# Fitting a nanobody to an aryl-sulfate sulfotransferase

A phenylalanine, set in a helix among acidic neighbors, is the landmark of this site on the aryl-sulfate sulfotransferase of an Acetobacteraceae bacterium. Our binder is a 114-residue nanobody. All structures and changes in binding described here are computed, and none has been confirmed by measurement.

Target sequence: MPFSKKKGGNASHLQKRSLSISGHATSIALEKEFWDILESAAQRKKIALSKFISNIDSHQREGRPLTSTLRLKALEEAFLSANKHTSLGKYES

Starting nanobody: QVQLVESGGGLVQAGGSLRLSCAASGSLSHVISIGWYRQAPGKQRELVAAIFVFDVIAYADSVKGRFTLSRDNAKNTVYLQMNSLKPEDTAVYYCNVKKKTEYWGQGTQVTVSS

Co-folded model of the target and the binder:
Amino acid sequence: MPFSKKKGGNASHLQKRSLSISGHATSIALEKEFWDILESAAQRKKIALSKFISNIDSHQREGRPLTSTLRLKALEEAFLSANKHTSLGKYES
Amino acid sequence: QVQLVESGGGLVQAGGSLRLSCAASGSLSHVISIGWYRQAPGKQRELVAAIFVFDVIAYADSVKGRFTLSRDNAKNTVYLQMNSLKPEDTAVYYCNVKKKTEYWGQGTQVTVSS
């Protein structure tokens, strides 16, 4: 994490949220920066955050923790967002 | 609110080196990424290099092996070491910080002559 806080940890404080995921109340704890990425991604797709996360969860077949999958998805979204400023010739349809 | 000040740009001969600096101030909690973009005249702005959460660094293919992104957390500064510069690296280079919102520096000109 760039410019992370001094001693006591490199990670931001975990933020816990209770969300309805595929009909179940689920408690998820992620660092604020990951929540911010996931929220921005859901907003770009024009869907609710809980629905965005439900879609991710429904494609997860193994016993992998949802938090691990969400962090990986958030990283992917951050890379894609960073590359949206790249030349259109490389990524046009 | 984040403020970004770039420095280190200038005119350099092909094959030469420059080091860009970006000093960041203000609220630096919860940064998603920090890095450099560039824009040549008549072209779209493109990612050059950025540090993301978990200290993952990404480089544009065109600069891999020539440019190195580093940081000094004590000074809240990131550096772009640019080696083996080519005329096609000529552009305005912008420091960028992404949080919930996005912040840009004013830019610094890099001109690489043949």
């Amino acid at each position: 994490m760039p410019f992370s806080k001094k001693k006591g940890g490199n990670a931001s404080h975990l933020q816990k949220r209770s969300l309805s995921i595929s009909g179940h109340a689920t408690s998820i704890a992620l660092e604020k920066e990951f929540w911010d990425i996931l929220e921005s991604a859901a907003q770009r797709k024009k869907i609710a955050l809980s629905k965005f996360i439900s879609n991710i969860d429904s494609h997860q077949r193994e016993g992998r923790p949802l938090t691990s999958t969400l962090r990986l998805k958030a990283l992917e979204e951050a890379f894609l967002s960073a590359n949206k400023h790249t030349s259109l010739g490389k990524y046009e349809s | 609110q984040v403020q970004l000040v770039e420095s280190g740009g200038g005119l350099v001969q092909a094959g030469g080196s420059l080091r860009l600096s970006c000093a960041a101030s203000g609220s630096l909690s919860h940064v998603i990424s920090i890095g450099w973009y560039r824009q040549a005249p008549g072209k779209q702005r493109e990612l050059v290099a950025a540090i993301f959460v978990f200290d993952v660094i990404a480089y544009a293919d065109s600069v891999k092996g020539r440019f190195t992104l580093s940081r000094d957390n004590a000074k809240n500064t990131v550096y772009l070491q640019m080696n083996s510069l080519k005329p096609e690296d000529t552009a305005v280079y912008y420091c960028n910080v992404k949080k919930k919102t996005e912040y840009w520096g004013q830019g610094t000109q890099v001109t690489v002559s043949s």

Numbering runs sequentially along each chain, without an antibody scheme, and residues belong to the binder unless labeled as the target's. The landmark is target F34, against which V53 and F54 of CDR2 initially rest. Each variant is compared with the parent sequence, meaning the best design so far.

## L28->F + F52->L + E102->S

L28->F + F52->L + E102->S is predicted to yield a much looser binder. In the parent sequence, F52 lies against target A78, F79 and A82, while L28 grazes target F3 and E102 grazes target H85. The variant cannot be placed reliably. Leucine may cover the helix less well than an aromatic ring, but its effect is not isolated.

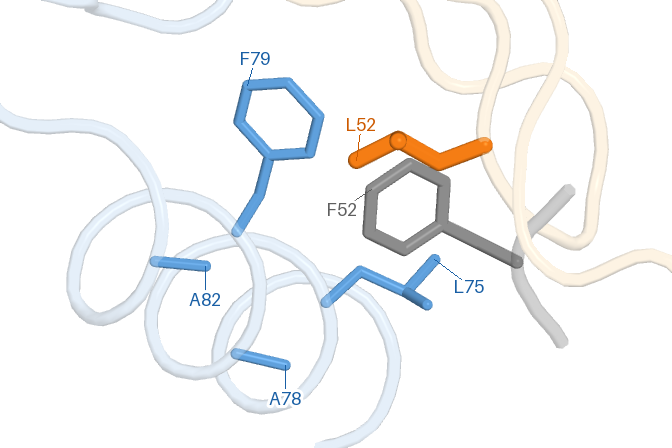
F52->L beside target L75, A78, F79 and A82, with the old side chain gray, the new one orange and target residues blue. Each close-up shows one of several predicted models, with close polar atoms joined by dashes; only those that persist from model to model count as bonds in the text.

## V53->I + D55->G

With V53->I + D55->G present, the binder's hold is expected to loosen greatly. V53 starts among target M1, E33, F34 and L75, and D55 only brushes target M1 and P2. No dependable pose emerges, so we cannot tell whether the extra bulk or the more flexible backbone matters.

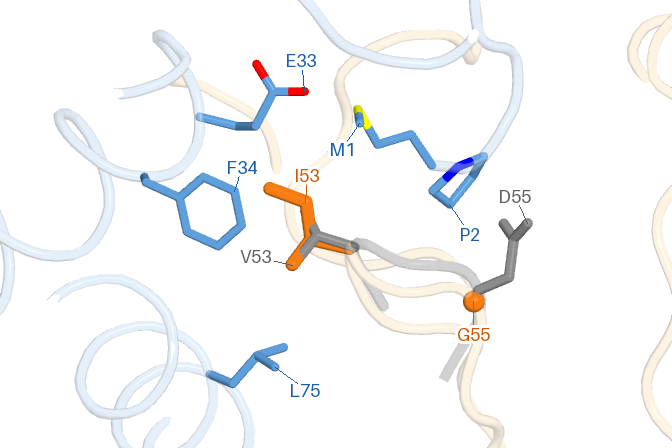
V53->I + D55->G, overlaid on the earlier pose, near target M1, P2, E33, F34 and L75.

## S33->N + K98->Q

Our model suggests that S33->N + K98->Q severely hinders recognition of the target. S33 has no stable partner, and K98 hardly reaches target S81. With amides at both positions the binding geometry becomes uncertain, which these sparse contacts do not explain.

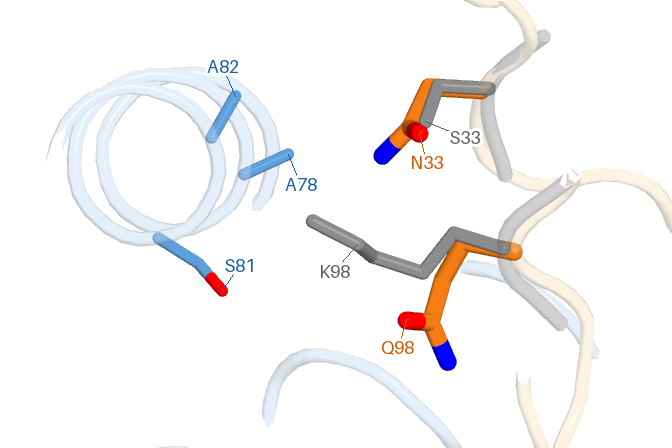
S33->N + K98->Q, overlaid on the earlier pose, near target A78, S81 and A82.

## D55->G + K98->L

D55->G + K98->L is computed to be highly unfavorable for binding. Both replacements remove a charge at the fringe of the interface, D55 near target M1 and P2, and K98 near target S81. The variant has no trustworthy pose, and such light contacts offer no clear cause.

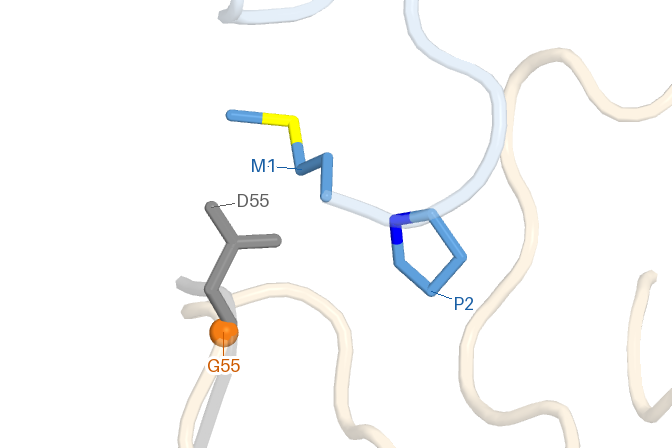
D55->G, overlaid on the earlier pose, near target M1 and P2.

## S33->N + V53->I + K98->Q

Carrying S33->N + V53->I + K98->Q, the binder is predicted to attach far less firmly. Enlarging the side chain that meets target F34 and L75 does not rescue the two amides, and the new contacts cannot be established. The starting nanobody remains the parent sequence.

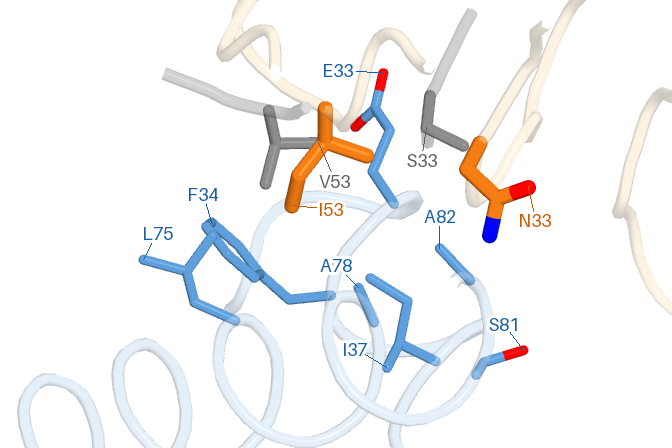
V53->I and S33->N with target E33, F34, I37, L75, A78, S81 and A82.

## V53->I + F54->G

V53->I + F54->G yields a tighter binder in the prediction. The ring of F54 lay against target F34 and R71, whereas glycine only skims target F34. The binder shifts: I53 keeps target E33, F34 and L75 and trades target M1 for A74, while F52 gains target L75.

Removing the ring may let the loop settle differently against the helices, although the two replacements arrive together. Both enter the parent sequence.

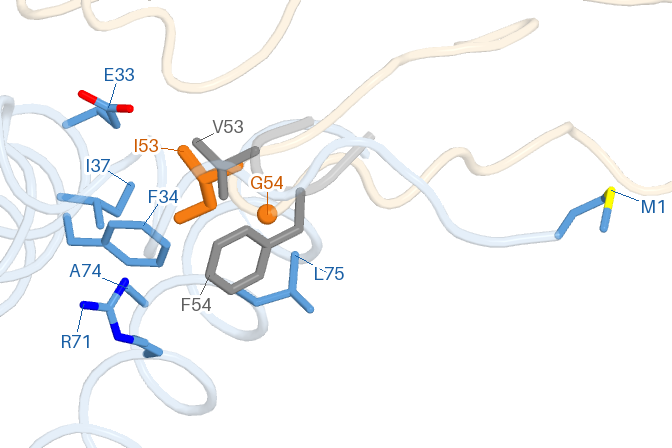
V53->I + F54->G among target M1, E33, F34, I37, R71, A74 and L75.

## F52->N + G54->L + V56->L

Once F52->N + G54->L + V56->L is present, the modelled hold loosens sharply. F52 has been covering target L75, A78, F79 and A82, with V56 also on target L75. No reliable arrangement is found. Asparagine plausibly suits this nonpolar patch poorly, and the leucines may crowd the loop.

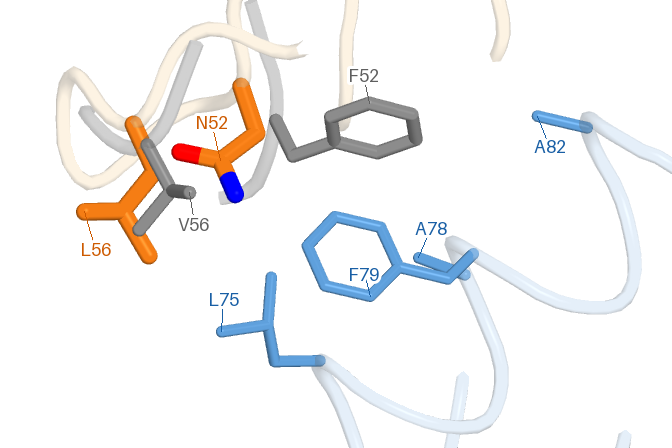
F52->N and V56->L, overlaid on the earlier pose, near target L75, A78, F79 and A82.

## F52->Y

Our model suggests that F52->Y alone strongly hinders recognition. Tyrosine adds only a hydroxyl to the ring lying on target L75, A78, F79 and A82, yet the binder loses its well-defined placement. Burying a hydroxyl without a hydrogen-bond partner is costly, so the patch probably prefers a wholly nonpolar ring.

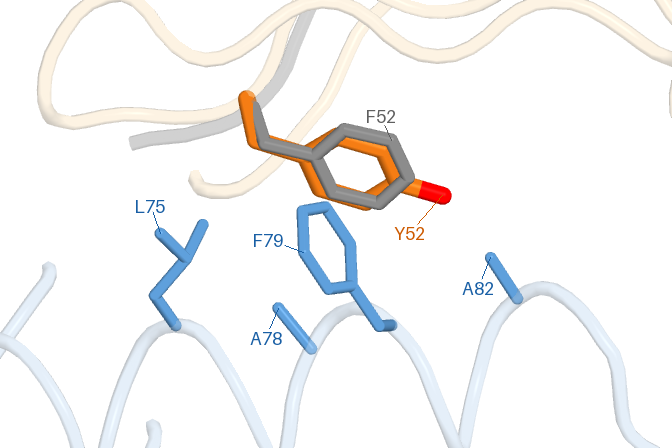
F52->Y, overlaid on the earlier pose, near target L75, A78, F79 and A82.

## V31->L + I32->Y + V56->A

V31->L + I32->Y + V56->A is predicted to be very unfavorable for binding. Beforehand, V31 grazes target E33, I32 rests on target I37, and V56 meets target L75. Tyrosine could be too large for its place and alanine too short, but there is no credible pose to test either idea.

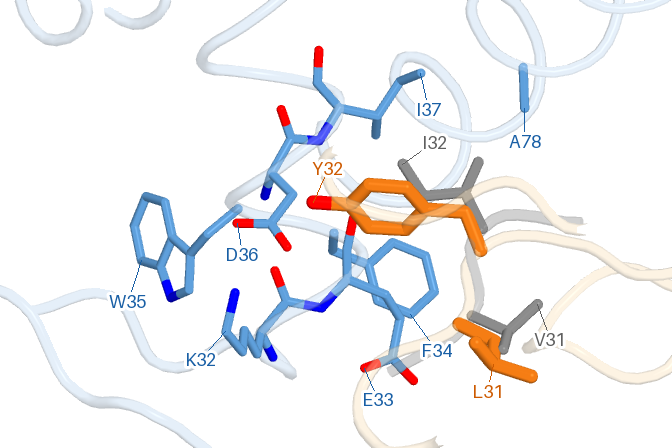
I32->Y and V31->L, overlaid on the earlier pose, near target K32 through I37 and A78.

## I53->V

Carrying I53->V, the binder is expected to attach more firmly. Isoleucine touched target E33, F34, A74 and L75, while valine retains only target F34. The contacts do not explain the gain, and they show that touching more of the target need not help. The parent sequence now differs from the start only by F54->G.

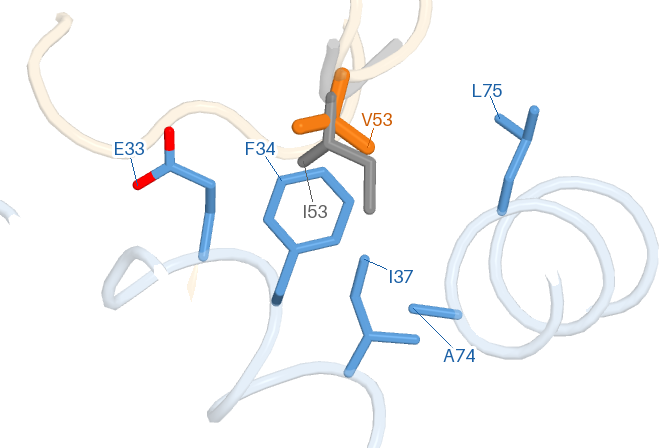
I53->V beside target E33, F34, I37, A74 and L75.

## S33->N + V53->I

Applied to this binder, S33->N + V53->I yields looser predicted binding. I53 regains target E33, A74 and L75, but N33 only brushes target A78. As the pose shifts, V56 takes over from A58 on target F79, Y37 leaves target H85, and R45 loses its backbone hydrogen bond with target T86. Those framework losses may outweigh the added packing, and the parent sequence stands.

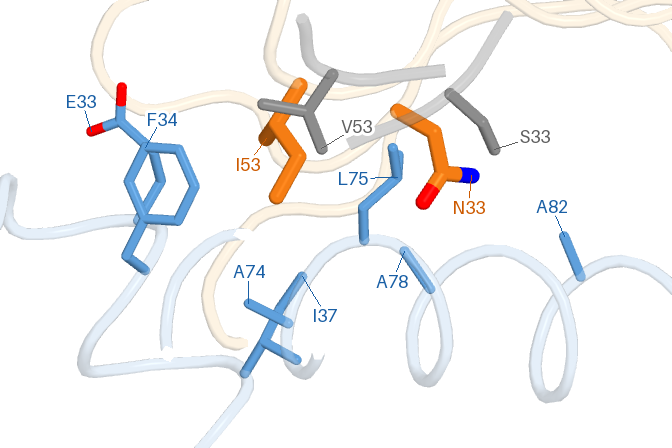
S33->N + V53->I with target E33, F34, I37, A74, L75, A78 and A82.

## H30->N + V31->R + V53->W

With H30->N + V31->R + V53->W in place, the computed hold weakens greatly. H30 has been lying against target K32 and E33 and hydrogen-bonding to the latter, which V31 also grazes. The variant's position is unresolved. Asparagine may fail to preserve that bond, and tryptophan may overfill valine's place at target F34.

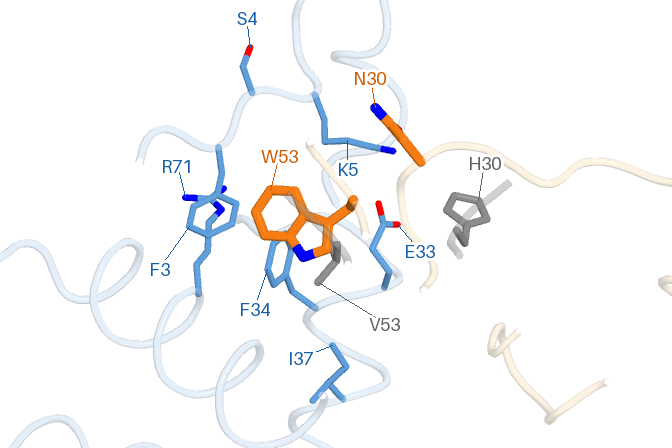
V53->W and H30->N, overlaid on the earlier pose, near target F3, S4, K5, E33, F34, I37 and R71.

## S33->N + V53->I + K98->Q, with G54 present

Our model suggests that S33->N + V53->I + K98->Q now enhances recognition, and all three join the parent sequence. Where serine had no steady partner, N33 hydrogen-bonds to the backbone of target A78. I53 extends from target F34 to E33, A74, L75 and A78, and Q98 keeps lysine's hydrogen bond to target S81. The shifted pose also brings I32 onto target A78. In exchange, R45 loses target T86, A58 loses target F79, and K100 approaches the like charge of target K32.

Two comparisons are instructive. K98->Q is the only difference from the unfavorable S33->N + V53->I variant, so it makes the difference here, perhaps because a shorter, neutral side chain lets N33 reach the helix. Also, the same three replacements fared very badly with F54 present, so their predicted benefit depends on F54->G.

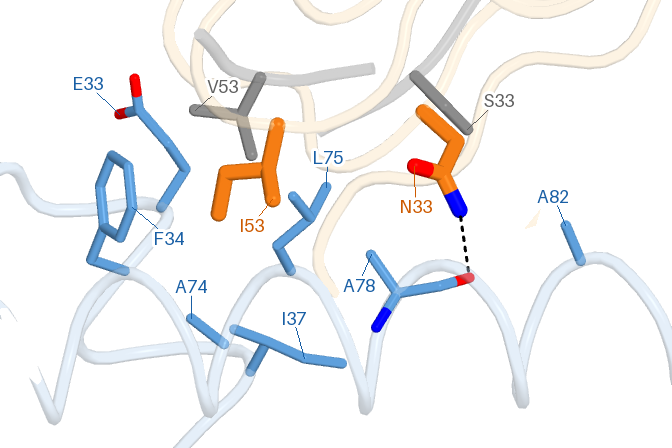
V53->I and S33->N among target E33, F34, I37, A74, L75, A78 and A82.

## D55->G + V56->P

D55->G + V56->P is modelled as strongly unfavorable for binding. Locally little changes: position 55 still has no steady partner, and proline meets target L75 as valine did. However, the binder shifts, I32 and N33 lose target A78, and I53 loses target A74. A new salt bridge from K100 to target E39 apparently cannot compensate. Glycine frees a backbone and proline restricts it, so altered loop shape is a plausible cause.

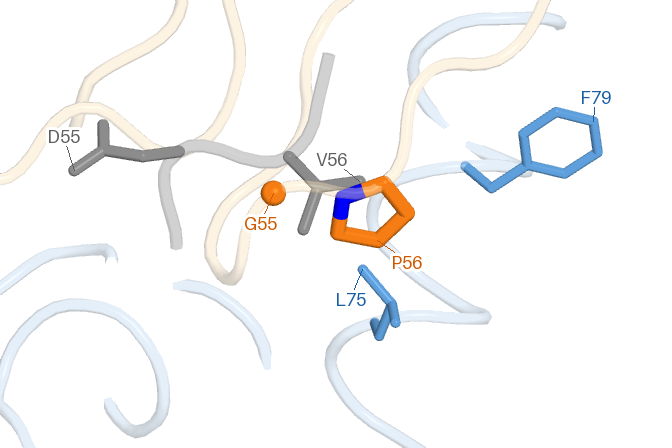
D55->G + V56->P beside target L75 and F79.

## N33->A + I53->L + Q98->E

Carrying N33->A + I53->L + Q98->E, the binder is predicted to attach much less firmly. With no reliable pose, we can reason only from chemistry. Alanine cannot make asparagine's hydrogen bond to target A78, leucine branches differently between target F34 and L75, and glutamate brings a negative charge toward target S81. Any of these could contribute.

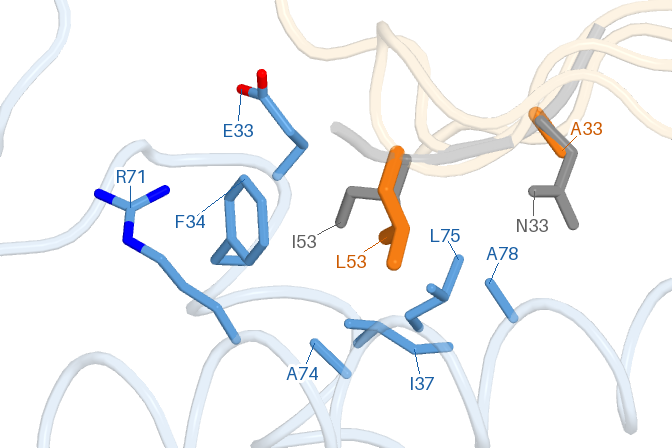
I53->L and N33->A, overlaid on the earlier pose, near target E33, F34, I37, R71, A74, L75 and A78.

## I32->T + N33->D

I32->T + N33->D is expected to yield a far looser binder. Threonine offers less nonpolar surface where I32 meets target I37 and A78. Aspartate resembles asparagine in shape, but its charged side chain cannot donate a hydrogen bond to the backbone of target A78. Both explanations are tentative because the variant's placement is uncertain.

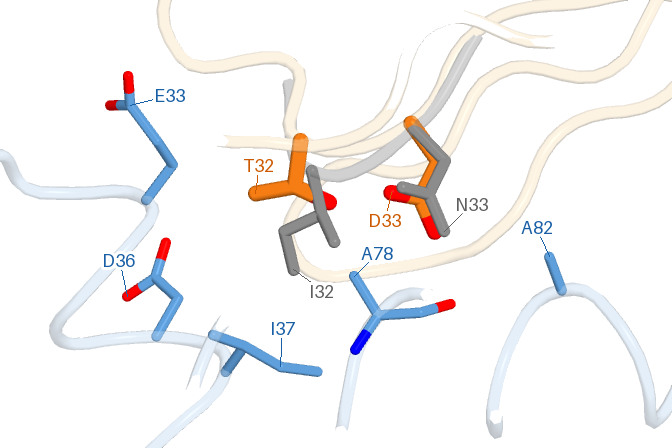
I32->T + N33->D, overlaid on the earlier pose, near target E33, D36, I37, A78 and A82.

## V31->I + E102->S

Provided V31->I + E102->S is present, the predicted hold loosens greatly. E102 rests against target H85 and hydrogen-bonds to it, and the shorter serine does neither. The binder moves so that I31, I34 and N76 meet target F3 and I32 displaces H30 in packing against target E33, while I32 and N33 lose target A78. Contacts near the target's N-terminus seem a poor exchange for those along the helix.

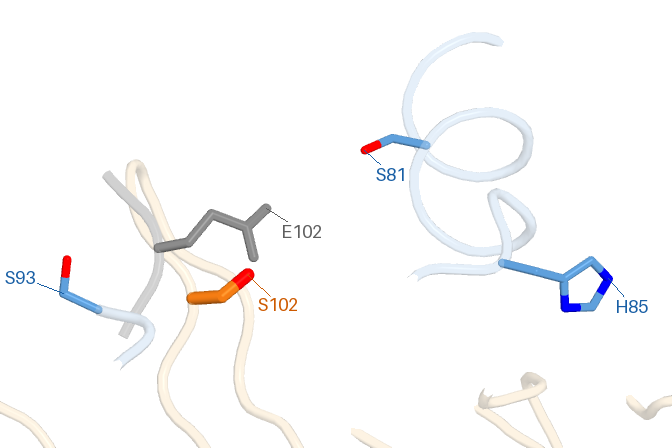
E102->S beside target S81, H85 and S93.

## F52->R + I53->T + K100->S

Our model suggests that F52->R + I53->T + K100->S badly hinders recognition. Serine removes the like charge near target K32, but also the long side chain lying on target D36. The other replacements put charge and polarity into the hydrophobic center, around target F34, A78 and F79. That may outweigh any relief, though no dependable pose is available to show it.

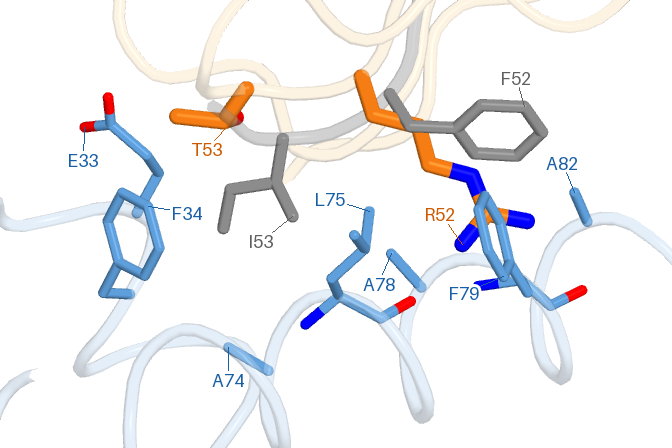
I53->T and F52->R, overlaid on the earlier pose, near target E33, F34, A74, L75, A78, F79 and A82.

## V56->P

V56->P is computed to be highly unfavorable for binding. Valine's contact with target L75 disappears, the pose shifts, and I53 loses target A74, although K100 does move away from target K32. Proline is therefore damaging even without D55->G. Since the earlier proline variant kept target L75 and also fared badly, a distorted loop fits both results better than the loss of that contact alone.

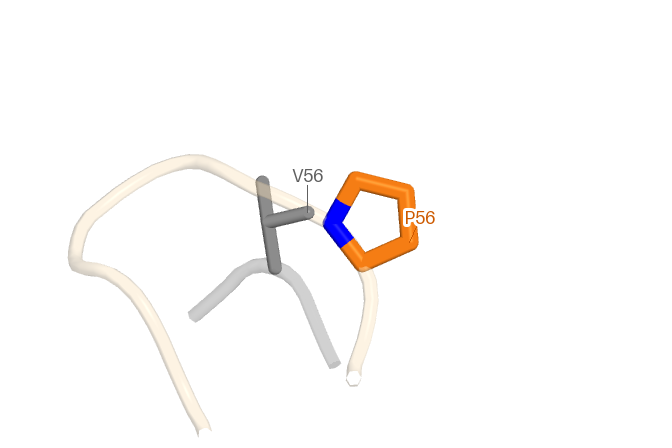
V56->P, with the old binder overlaid on the new pose and no target residue near enough to draw.

## What this target wants

The best design carries S33->N + V53->I + F54->G + K98->Q: QVQLVESGGGLVQAGGSLRLSCAASGSLSHVINIGWYRQAPGKQRELVAAIFIGDVIAYADSVKGRFTLSRDNAKNTVYLQMNSLKPEDTAVYYCNVQKKTEYWGQGTQVTVSS

Its predicted binding is far better than that of the starting nanobody, and its interface is modelled with moderate confidence.

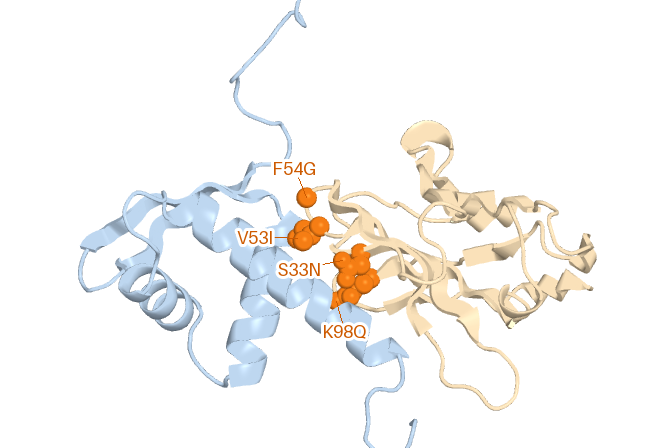
The whole final complex, with the target pale blue, the binder pale orange and side chains that differ from the start as orange spheres.

The predictions favor a closely fitted hydrophobic center. Position 52 calls for phenylalanine over target A78, F79 and A82. Position 53 suits a modest beta-branched side chain against target F34: valine does better alongside S33 and K98, while isoleucine serves in the best design alongside N33 and Q98. That combination needs glycine rather than phenylalanine at 54. The aliphatic I32 and V56 extend the packing to target I37 and L75.

Around this center, the favored design uses neutral amides, N33 for the backbone of target A78 and Q98 for target S81. It retains H30 against target E33, and Y37, E102 and W104 around target H85.

The predictions argue most directly against tyrosine at 52 and proline at 56. Evidence from combined replacements also discourages polar or oversized residues at 32 and 53, acids at 33 and 98, and serine at 102. Each choice has to be judged with its neighbors, because the same replacements can weaken predicted binding in one parent sequence and strengthen it in another.